Biochemist: The target is an antitoxin Xre/MbcA/ParS-like toxin-binding domain-containing protein from Gammaproteobacteria: MKSEIDIEVAKKLFHKIASEWSLTAAEINALLGGTGDIDDRQLTEEDILKISTIAGIYGALQTLFVDESQWRGWVRKPNSDWNGLSALDVMISGKLEDIQKVRNYLSAWGEQHNL

The starting antibody Fv is: VH: EVQLLESGGGLVQPGGSLRLSCAASGFFLFGIAMTWVRQAPGKGLEWVSAISWDPSNTYYADSVKGRFTISRDNSKNTLYLQMNSLRAEDTAVYYCAKRQLNGSGIWGQGTMVTVSS VL: QSVLTQPPSASGTPGQSVSISCSGTYSNSENALINWYQQVPGTAPKLLIYANDKRRSGVPDRFSGSKSATSAFLAIGGLQSEDDADYYCSTYDNSLRRELFGGGTKLTVL

A model of the two together, with the target as the first chain:
């Protein structure tokens, strides 16, 4: 996967996503696999890739759904493809591969419609 | 407020080049599929090009393939259409649009490209 | 080549109903997802109907979409003067990997 997002754009986008998904501090820490404010720490290459992948999920949802109410709520909805877990439940392991699993799920959905 | 604003249109001679810009505000282009659609004066809508949401794929109408290149710059939150080897039949209003699963819900106002000697 | 066909014009008086058809030879009609756009002259198109029959938020409910095996339809009930515009259907052709637009229908309201 190629990353074309610069660090300052990534931070701004992550703050917007965190707000729109109503992420708690605990959820943010779980998602990134670390502690502390994203603005106050030195981001590793893996951190940037996680944030980029999350940004890709956010963008994909806005592409897959026409109405804001549909995409804003999606990450917390139980999903039968994950035995009732939500996408957020899958991602808060903090492992990049689990975040990528959610992104790949949306990619497969979009590929059925050539997005 | 979510908006798209095209620019870079104008009068150009056949064989010339132009680069159209589409600046997004109120949302980030990263992770978003985008499209260009044109409309010749008095004519219907014609799909021109699209870029996929993970930007790994670009798509072009046969009439522009090899001459036009779609791209984006995430740091400037701007979509581009590089148009080379322009022909009279490329004369149109060019719209950028946010592509969604079924259609395009957000469009720019358009920028006019006129290819004439 | 795949084509979406619309009547070039349609007309009605305020209060009447009108239906605009969209048909094509390119796709499996059962799987095609048809969108409808309104374009007021001098402005960008606006998405009215997506996925055959889903009305975009904010579009008046007098606009509706439907699809049969071979054709899609935009129905406009209770015509109003502001409905005087051009209307386009579109679909994504999976085999050609491109979006197709119908030729457009000019709707004249009295």
């Amino acid at each position: 996967m190629k990353s074309e997002i610069d660090i300052e754009v990534a931070k701004k986008l992550f703050h917007k996503i965190a707000s729109e998904w109503s992420l708690t501090a605990a959820e943010i820490n779980a998602l990134l696999g670390g502690t502390g404010d994203i603005d106050d720490r030195q981001l590793t290459e893996e951190d940037i890739l996680k944030i980029s992948t999350i940004a890709g999920i956010y963008g994909a949802l806005q592409t897959l759904f026409v109405d804001e109410s549909q995409w804003r709520g999606w990450v917390r909805k139980p999903n039968s493809d994950w035995n009732g877990l939500s996408a957020l439940d899958v991602m808060i392991s903090g492992k990049l591969e689990d975040i990528q699993k959610v992104r790949n799920y949306l990619s497969a959905w979009g590929e059925q419609h050539n997005l | 407020e979510v908006q798209l604003l095209e620019s870079g249109g104008g009068l150009v001679q056949p064989g010339g080049s132009l680069r159209l810009s589409c600046a997004a505000s109120g949302f980030f282009l990263f992770g978003i599929a985008m499209t260009w659609v044109r409309q010749a004066p008095g004519k219907g809508l014609e799909w021109v090009s699209a870029i996929s949401w993970d930007p790994s794929n670009t798509y072009y109408a046969d009439s522009v393939k090899g001459r036009f290149t779609i791209s984006r710059d995430n740091s400037k939150n701007t979509l581009y259409l590089q148009m080379n080897s322009l022909r009279a039949e490329d004369t149109a209003v060019y719209y950028c649009a946010k592509r969604q699963l079924n259609g395009s819900g957000i469009w720019g106002q358009g920028t006019m490209v006129t290819v004439s000697s | 080549q795949s084509v979406l066909t619309q009547p070039p014009s349609a007309s009605g008086t305020p209060g009447q109903s009108v239906s605009i058809s969209c048909s094509g030879t390119y796709s499996n009609s059962e799987n095609a997802l048809i969108n409808w756009y309104q374009q007021v002259p001098g402005t960008a198109p606006k998405l009215l109907i997506y996925a055959n029959d889903k009305r975009r938020s904010g579009v008046p409910d007098r606009f509706s979409g439907s699809k049969s095996a071979t054709s899609a339809f935009l129905a406009i009930g209770g015509l109003q003067s502001e409905d005087d515009a051009d209307y386009y259907c579109s679909t994504y052709d999976n085999s050609l990997r491109r979006e197709l637009f119908g030729g457009g229908t000019k709707l004249t309201v009295l």

How does it sit?

Structural biologist: All structures and binding effects here are computed, not measured, and may be mistaken. Numbering is sequential along each chain; residues without a chain label are the target's. Heavy-chain Phe28 and Phe30 lie against the helix bearing Leu13, heavy-chain Ile32 meets Gly59 and Gln62, and heavy-chain Trp53 and Leu101 both reach Thr63, Leu64 and Leu115. The light chain touches Val66 and Asn114.

Biochemist: Heavy-chain Gly31 shares a backbone hydrogen bond with Ala60, and light-chain Arg56 touches Val66. Would heavy-chain Gly31Pro/light-chain Arg56Tyr leave binding unchanged?

Structural biologist: No, predicted binding decreases, so the start remains our reference, the best design so far. The tyrosine keeps Val66, while the proline meets Ala55 and Gly59 without the hydrogen bond, a possible cause.

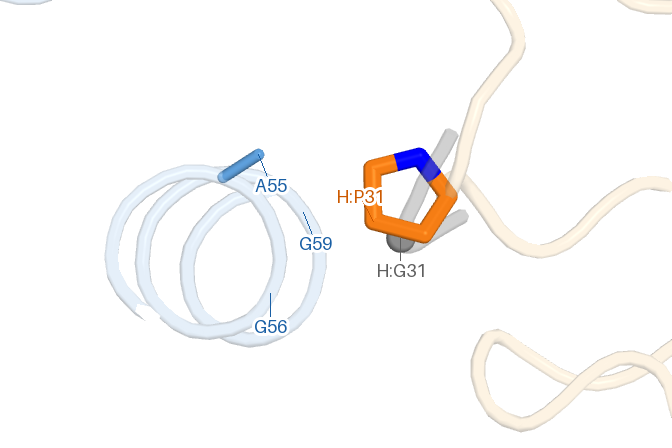
Heavy-chain Gly31Pro beside Ala55, Gly56 and Gly59, with the old side chain gray, the new orange and target residues blue. In every panel, a dashed line is a polar contact in that particular model; the text follows the consensus of the predictions, so the two can differ.

Biochemist: Heavy-chain Ile32 rests on Gly59 and Gln62; light-chain Leu33 grazes His113. How does heavy-chain Ile32Tyr/light-chain Leu33Tyr fare?

Structural biologist: Far worse in prediction, with no reliable placement on the target. A ring may be too bulky against Gly59, though either substitution could be responsible.

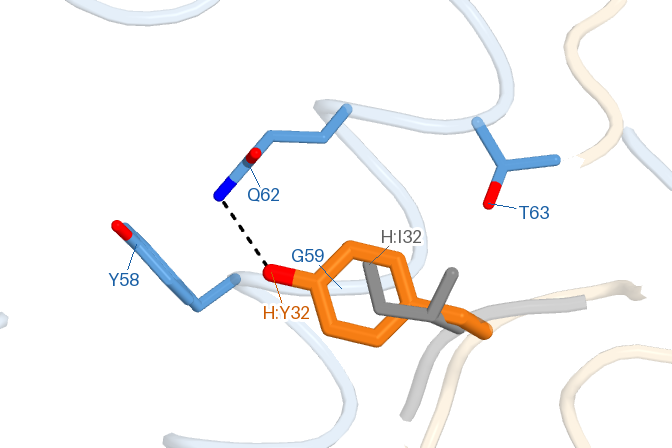
Heavy-chain Ile32Tyr with Tyr58, Gly59, Gln62 and Thr63.

Biochemist: Heavy-chain Ile32Val/Asp54Glu changes that same isoleucine and an aspartate that just reaches Arg103. Does this mutant hold more tightly?

Structural biologist: Seemingly yes, as modelled, and it becomes the reference. The valine keeps both contacts, while the glutamate forms a salt bridge and a backbone hydrogen bond with Arg103. Its extra reach probably helps, but neither substitution is tested alone.

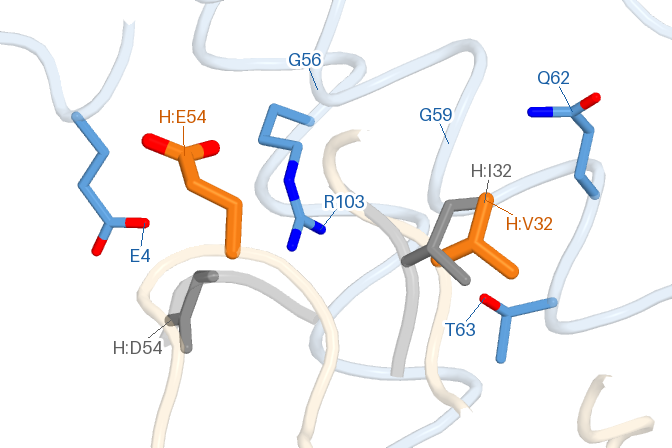
Heavy-chain Ile32Val/Asp54Glu with Gly59, Gln62 and Arg103.

Biochemist: Heavy-chain Phe27 leans on Gln62. Where does heavy-chain Phe27Ser stand?

Structural biologist: Behind the reference in predicted binding. Serine only brushes Lys16, Tyr58 and Gln62, and presumably cannot replace the ring's packing.

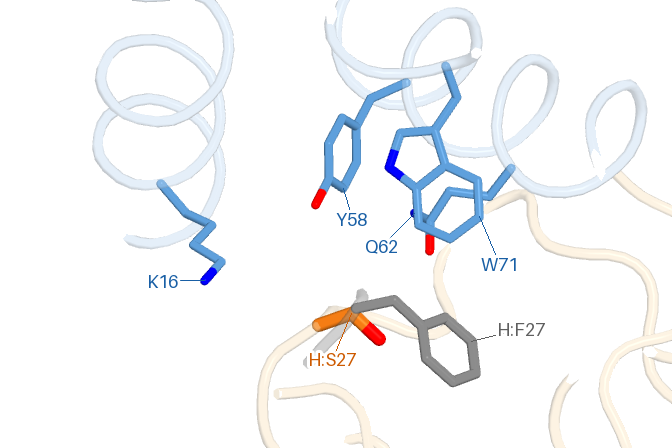
Heavy-chain Phe27Ser with Lys16, Tyr58, Gln62 and Trp71.

Biochemist: Heavy-chain Phe28 touches Leu13 and Lys16; light-chain Asn94 hydrogen-bonds to the Gln112 backbone. Would binding stay the same with heavy-chain Phe28Tyr/light-chain Asn94Gly?

Structural biologist: Yes, it is expected to be about the same, and the reference stays. The tyrosine adds Val9 and Lys12, while the glycine loses the hydrogen bond. The effects may cancel, or both be small.

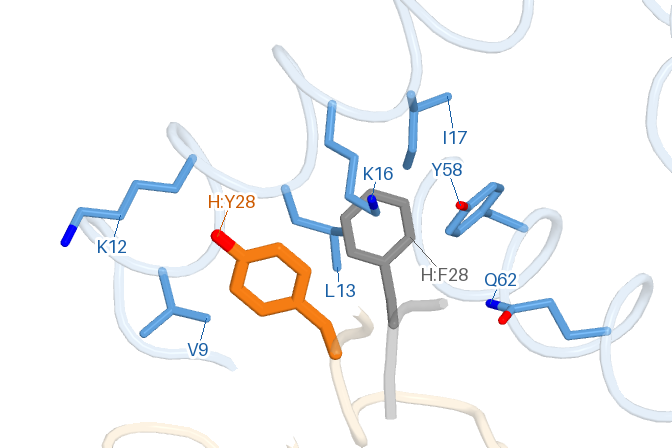
Heavy-chain Phe28Tyr with Val9, Lys12, Leu13 and Lys16.

Biochemist: Heavy-chain Gly31 now only skims Gly59, Ala60 and Thr63. How does heavy-chain Gly31Asp do?

Structural biologist: It is predicted to do far worse, and no dependable bound arrangement emerges. Together with the proline mutant, this suggests little room for a side chain against that helix.

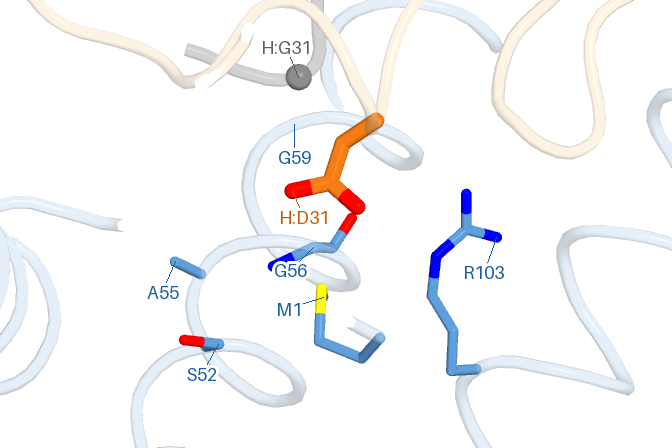
Heavy-chain Gly31Asp with Ala55, Gly56 and Gly59.

Biochemist: The backbone of heavy-chain Ser56 hydrogen-bonds to Glu4. Does heavy-chain Ser56Asn tighten the grip?

Structural biologist: Seemingly not; the modelled grip loosens. Asparagine finds no lasting contact, and heavy-chain Glu54 loses its backbone hydrogen bond to Arg103, perhaps because the loop shifts.

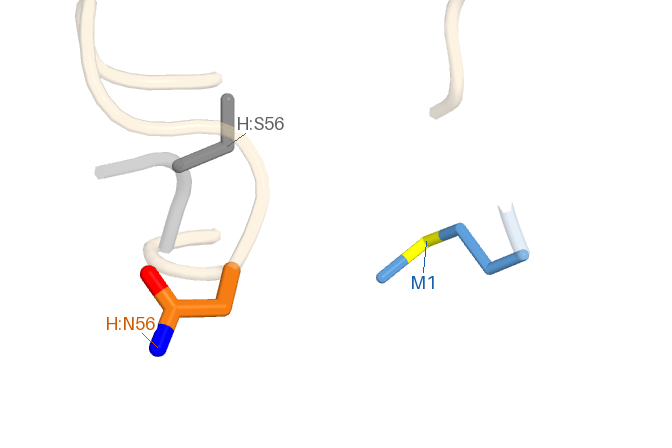
Heavy-chain Ser56Asn near Met1, with the old binder laid onto the new pose.

Biochemist: Heavy-chain Phe28 lies on Leu13 and Lys16, and light-chain Arg97 hydrogen-bonds to Asn114. Where does heavy-chain Phe28Ile/light-chain Arg97Leu land?

Structural biologist: Behind the reference, by prediction. The isoleucine keeps both neighbors and adds Ile17 and Tyr58, but the leucine loses Asn114, as does light-chain Tyr92. Those losses may outweigh the new packing.

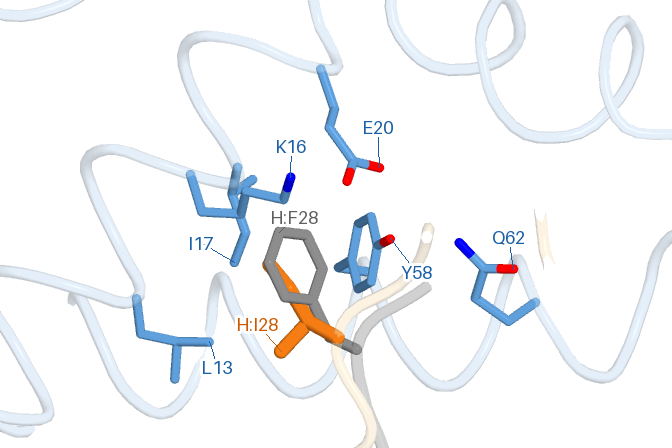
Heavy-chain Phe28Ile with Leu13, Lys16, Ile17 and Tyr58.

Biochemist: Heavy-chain Leu101 touches Leu64 and His113 and makes a backbone hydrogen bond with Thr63. If heavy-chain Leu101Tyr were the only difference, would binding remain the same?

Structural biologist: No, computed binding increases, making this the reference. Tyrosine keeps the backbone bond and Leu64, trading His113 for Trp109 and Leu115. Its broad ring probably covers this hydrophobic patch better.

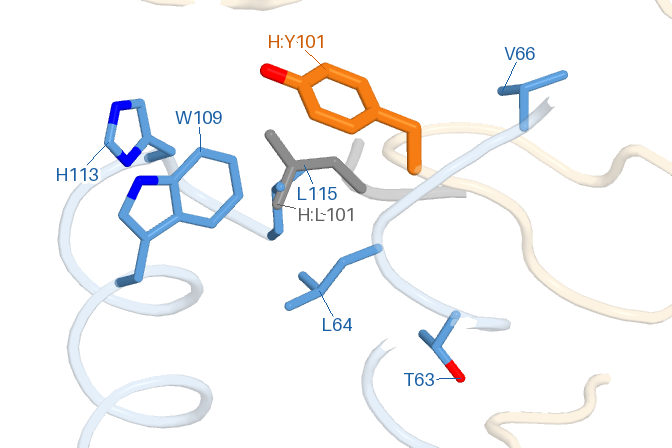
Heavy-chain Leu101Tyr with Thr63, Leu64, Trp109 and Leu115.

Biochemist: Heavy-chain Phe30 nestles among Glu4, Ile5, Leu13, Ser52 and Ala55; light-chain Tyr50 covers Val66. How does heavy-chain Phe30Asp/light-chain Tyr50Arg compare?

Structural biologist: Its predicted binding is far worse, with no trustworthy pose. Both substitutions put charges against largely nonpolar surfaces, which is probably costly, though their shares cannot be separated.

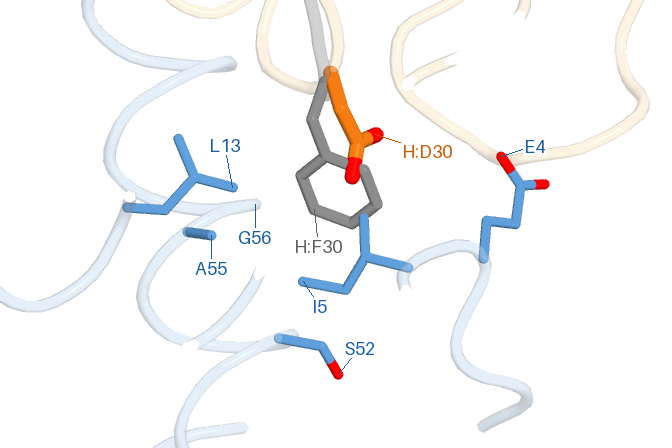
Heavy-chain Phe30Asp laid onto the earlier design's pose, with Ile5, Leu13, Ser52 and Ala55.

Biochemist: Heavy-chain Phe27 now grazes Gln62, and heavy-chain Val32 sits on Gly59. Does heavy-chain Phe27Gln/Val32Asn hold on more tightly?

Structural biologist: Seemingly not; its computed grip loosens greatly. The glutamine hydrogen-bonds to Gln62 and the asparagine still meets Gly59, but heavy-chain Ala33 loses Thr63 and heavy-chain Ser56 loses Glu4. A polar group may fit the valine's site poorly, although this pair cannot establish that.

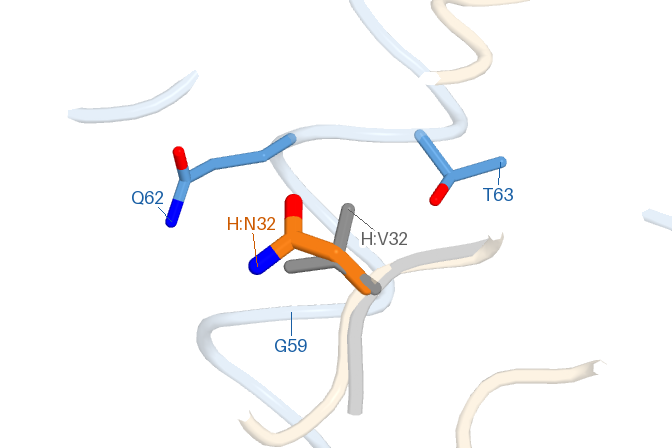
Heavy-chain Val32Asn with Gly59, Gln62 and Thr63.

Biochemist: Heavy-chain Trp53 contacts Ala60, Thr63, Leu64, Arg103 and Ser107; light-chain Lys54 has no consistent target partner. Where does heavy-chain Trp53Tyr/light-chain Lys54Glu stand?

Structural biologist: Ahead in predicted binding, so it becomes the reference. The tyrosine keeps Ala60, Thr63 and Leu64, and hydrogen-bonds to the Leu115 backbone and, through its own backbone, to Arg103. Heavy-chain Glu54 loses its backbone bond to Arg103 but regains the salt bridge and bonds to Ser107. This network may explain the gain, though the light-chain glutamate, still without a partner, could contribute indirectly.

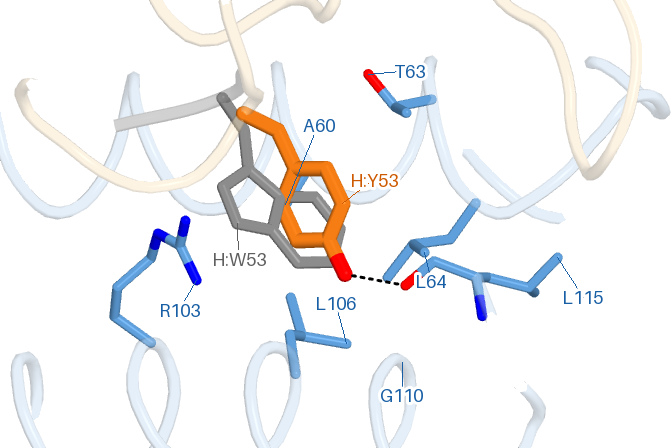
Heavy-chain Trp53Tyr with Ala60, Thr63, Leu64, Arg103 and Leu115.

Biochemist: Heavy-chain Val32 now touches Gly59 and Gln62. Would heavy-chain Val32Ser alone preserve binding?

Structural biologist: No, predicted binding falls sharply. Serine holds neither contact, and heavy-chain Tyr53 loses its bond to Arg103. Across the mutants, this site appears to want a compact, branched hydrophobic side chain.

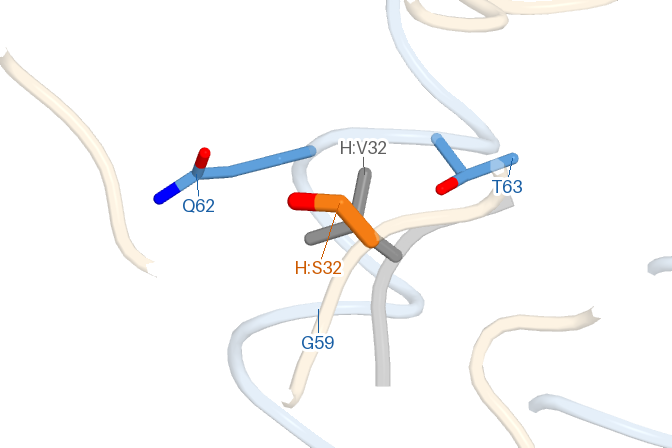
Heavy-chain Val32Ser with Gly59, Gln62 and Thr63.

Biochemist: Heavy-chain Tyr101 rests on Leu115 and bonds to the Thr63 backbone; light-chain Tyr92 brushes Asn114 and Leu115. How does heavy-chain Tyr101Arg/light-chain Tyr92Trp fare?

Structural biologist: Far worse, as modelled. The arginine keeps the backbone bond but meets Leu64 and Val66 instead of Leu115, which also loses its bond to heavy-chain Tyr53. The tryptophan settles on Asn114. Charge in the hydrophobic patch is a plausible cause, but either substitution could matter.

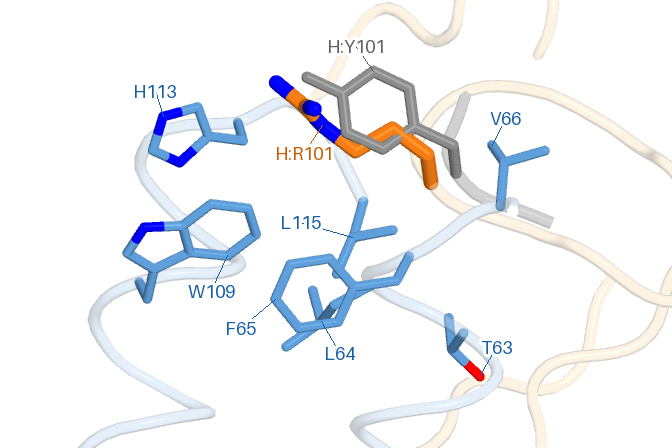
Heavy-chain Tyr101Arg with Thr63, Leu64, Val66 and Leu115.

Biochemist: Which design is best overall?

Structural biologist: The one carrying heavy-chain Ile32Val/Trp53Tyr/Asp54Glu/Leu101Tyr and light-chain Lys54Glu. Its interface is confidently modelled, and it is predicted to bind far better than the start: VH: EVQLLESGGGLVQPGGSLRLSCAASGFFLFGVAMTWVRQAPGKGLEWVSAISYEPSNTYYADSVKGRFTISRDNSKNTLYLQMNSLRAEDTAVYYCAKRQYNGSGIWGQGTMVTVSS VL: QSVLTQPPSASGTPGQSVSISCSGTYSNSENALINWYQQVPGTAPKLLIYANDERRSGVPDRFSGSKSATSAFLAIGGLQSEDDADYYCSTYDNSLRRELFGGGTKLTVL

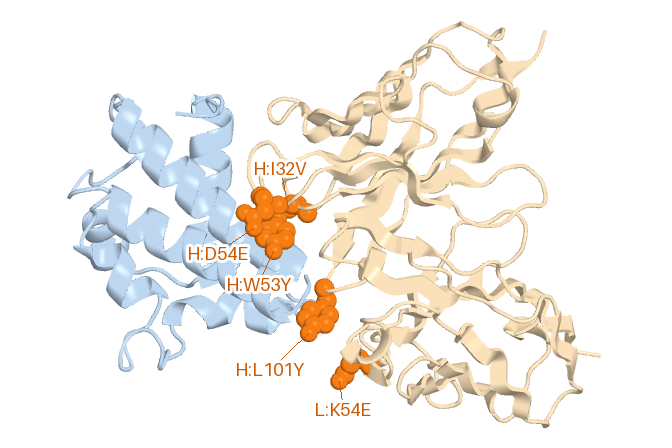
The whole final complex, target pale blue and binder pale orange, with side chains that differ from the start as orange spheres.

Biochemist: What does this target want from a binder?

Structural biologist: The predictions favor an interface carried mainly by the heavy chain. On that chain, they favor aromatics at 28 and 30 against the Leu13 surface, phenylalanine at 27, and glycine at 31 with a compact hydrophobic residue at 32 beside Gly59. Tyrosine at heavy-chain 101, near Leu115, is the one gain isolated by a single substitution. Heavy-chain Tyr53 and Glu54 appear to suit the region around Arg103, though each comes with a second substitution, and heavy-chain Ser56 is worth keeping. The predictions argue against bulky or polar residues at heavy-chain 32, proline or aspartate at heavy-chain 31 and, less certainly, charges replacing the aromatics at heavy-chain 30 and 101 or light-chain 50.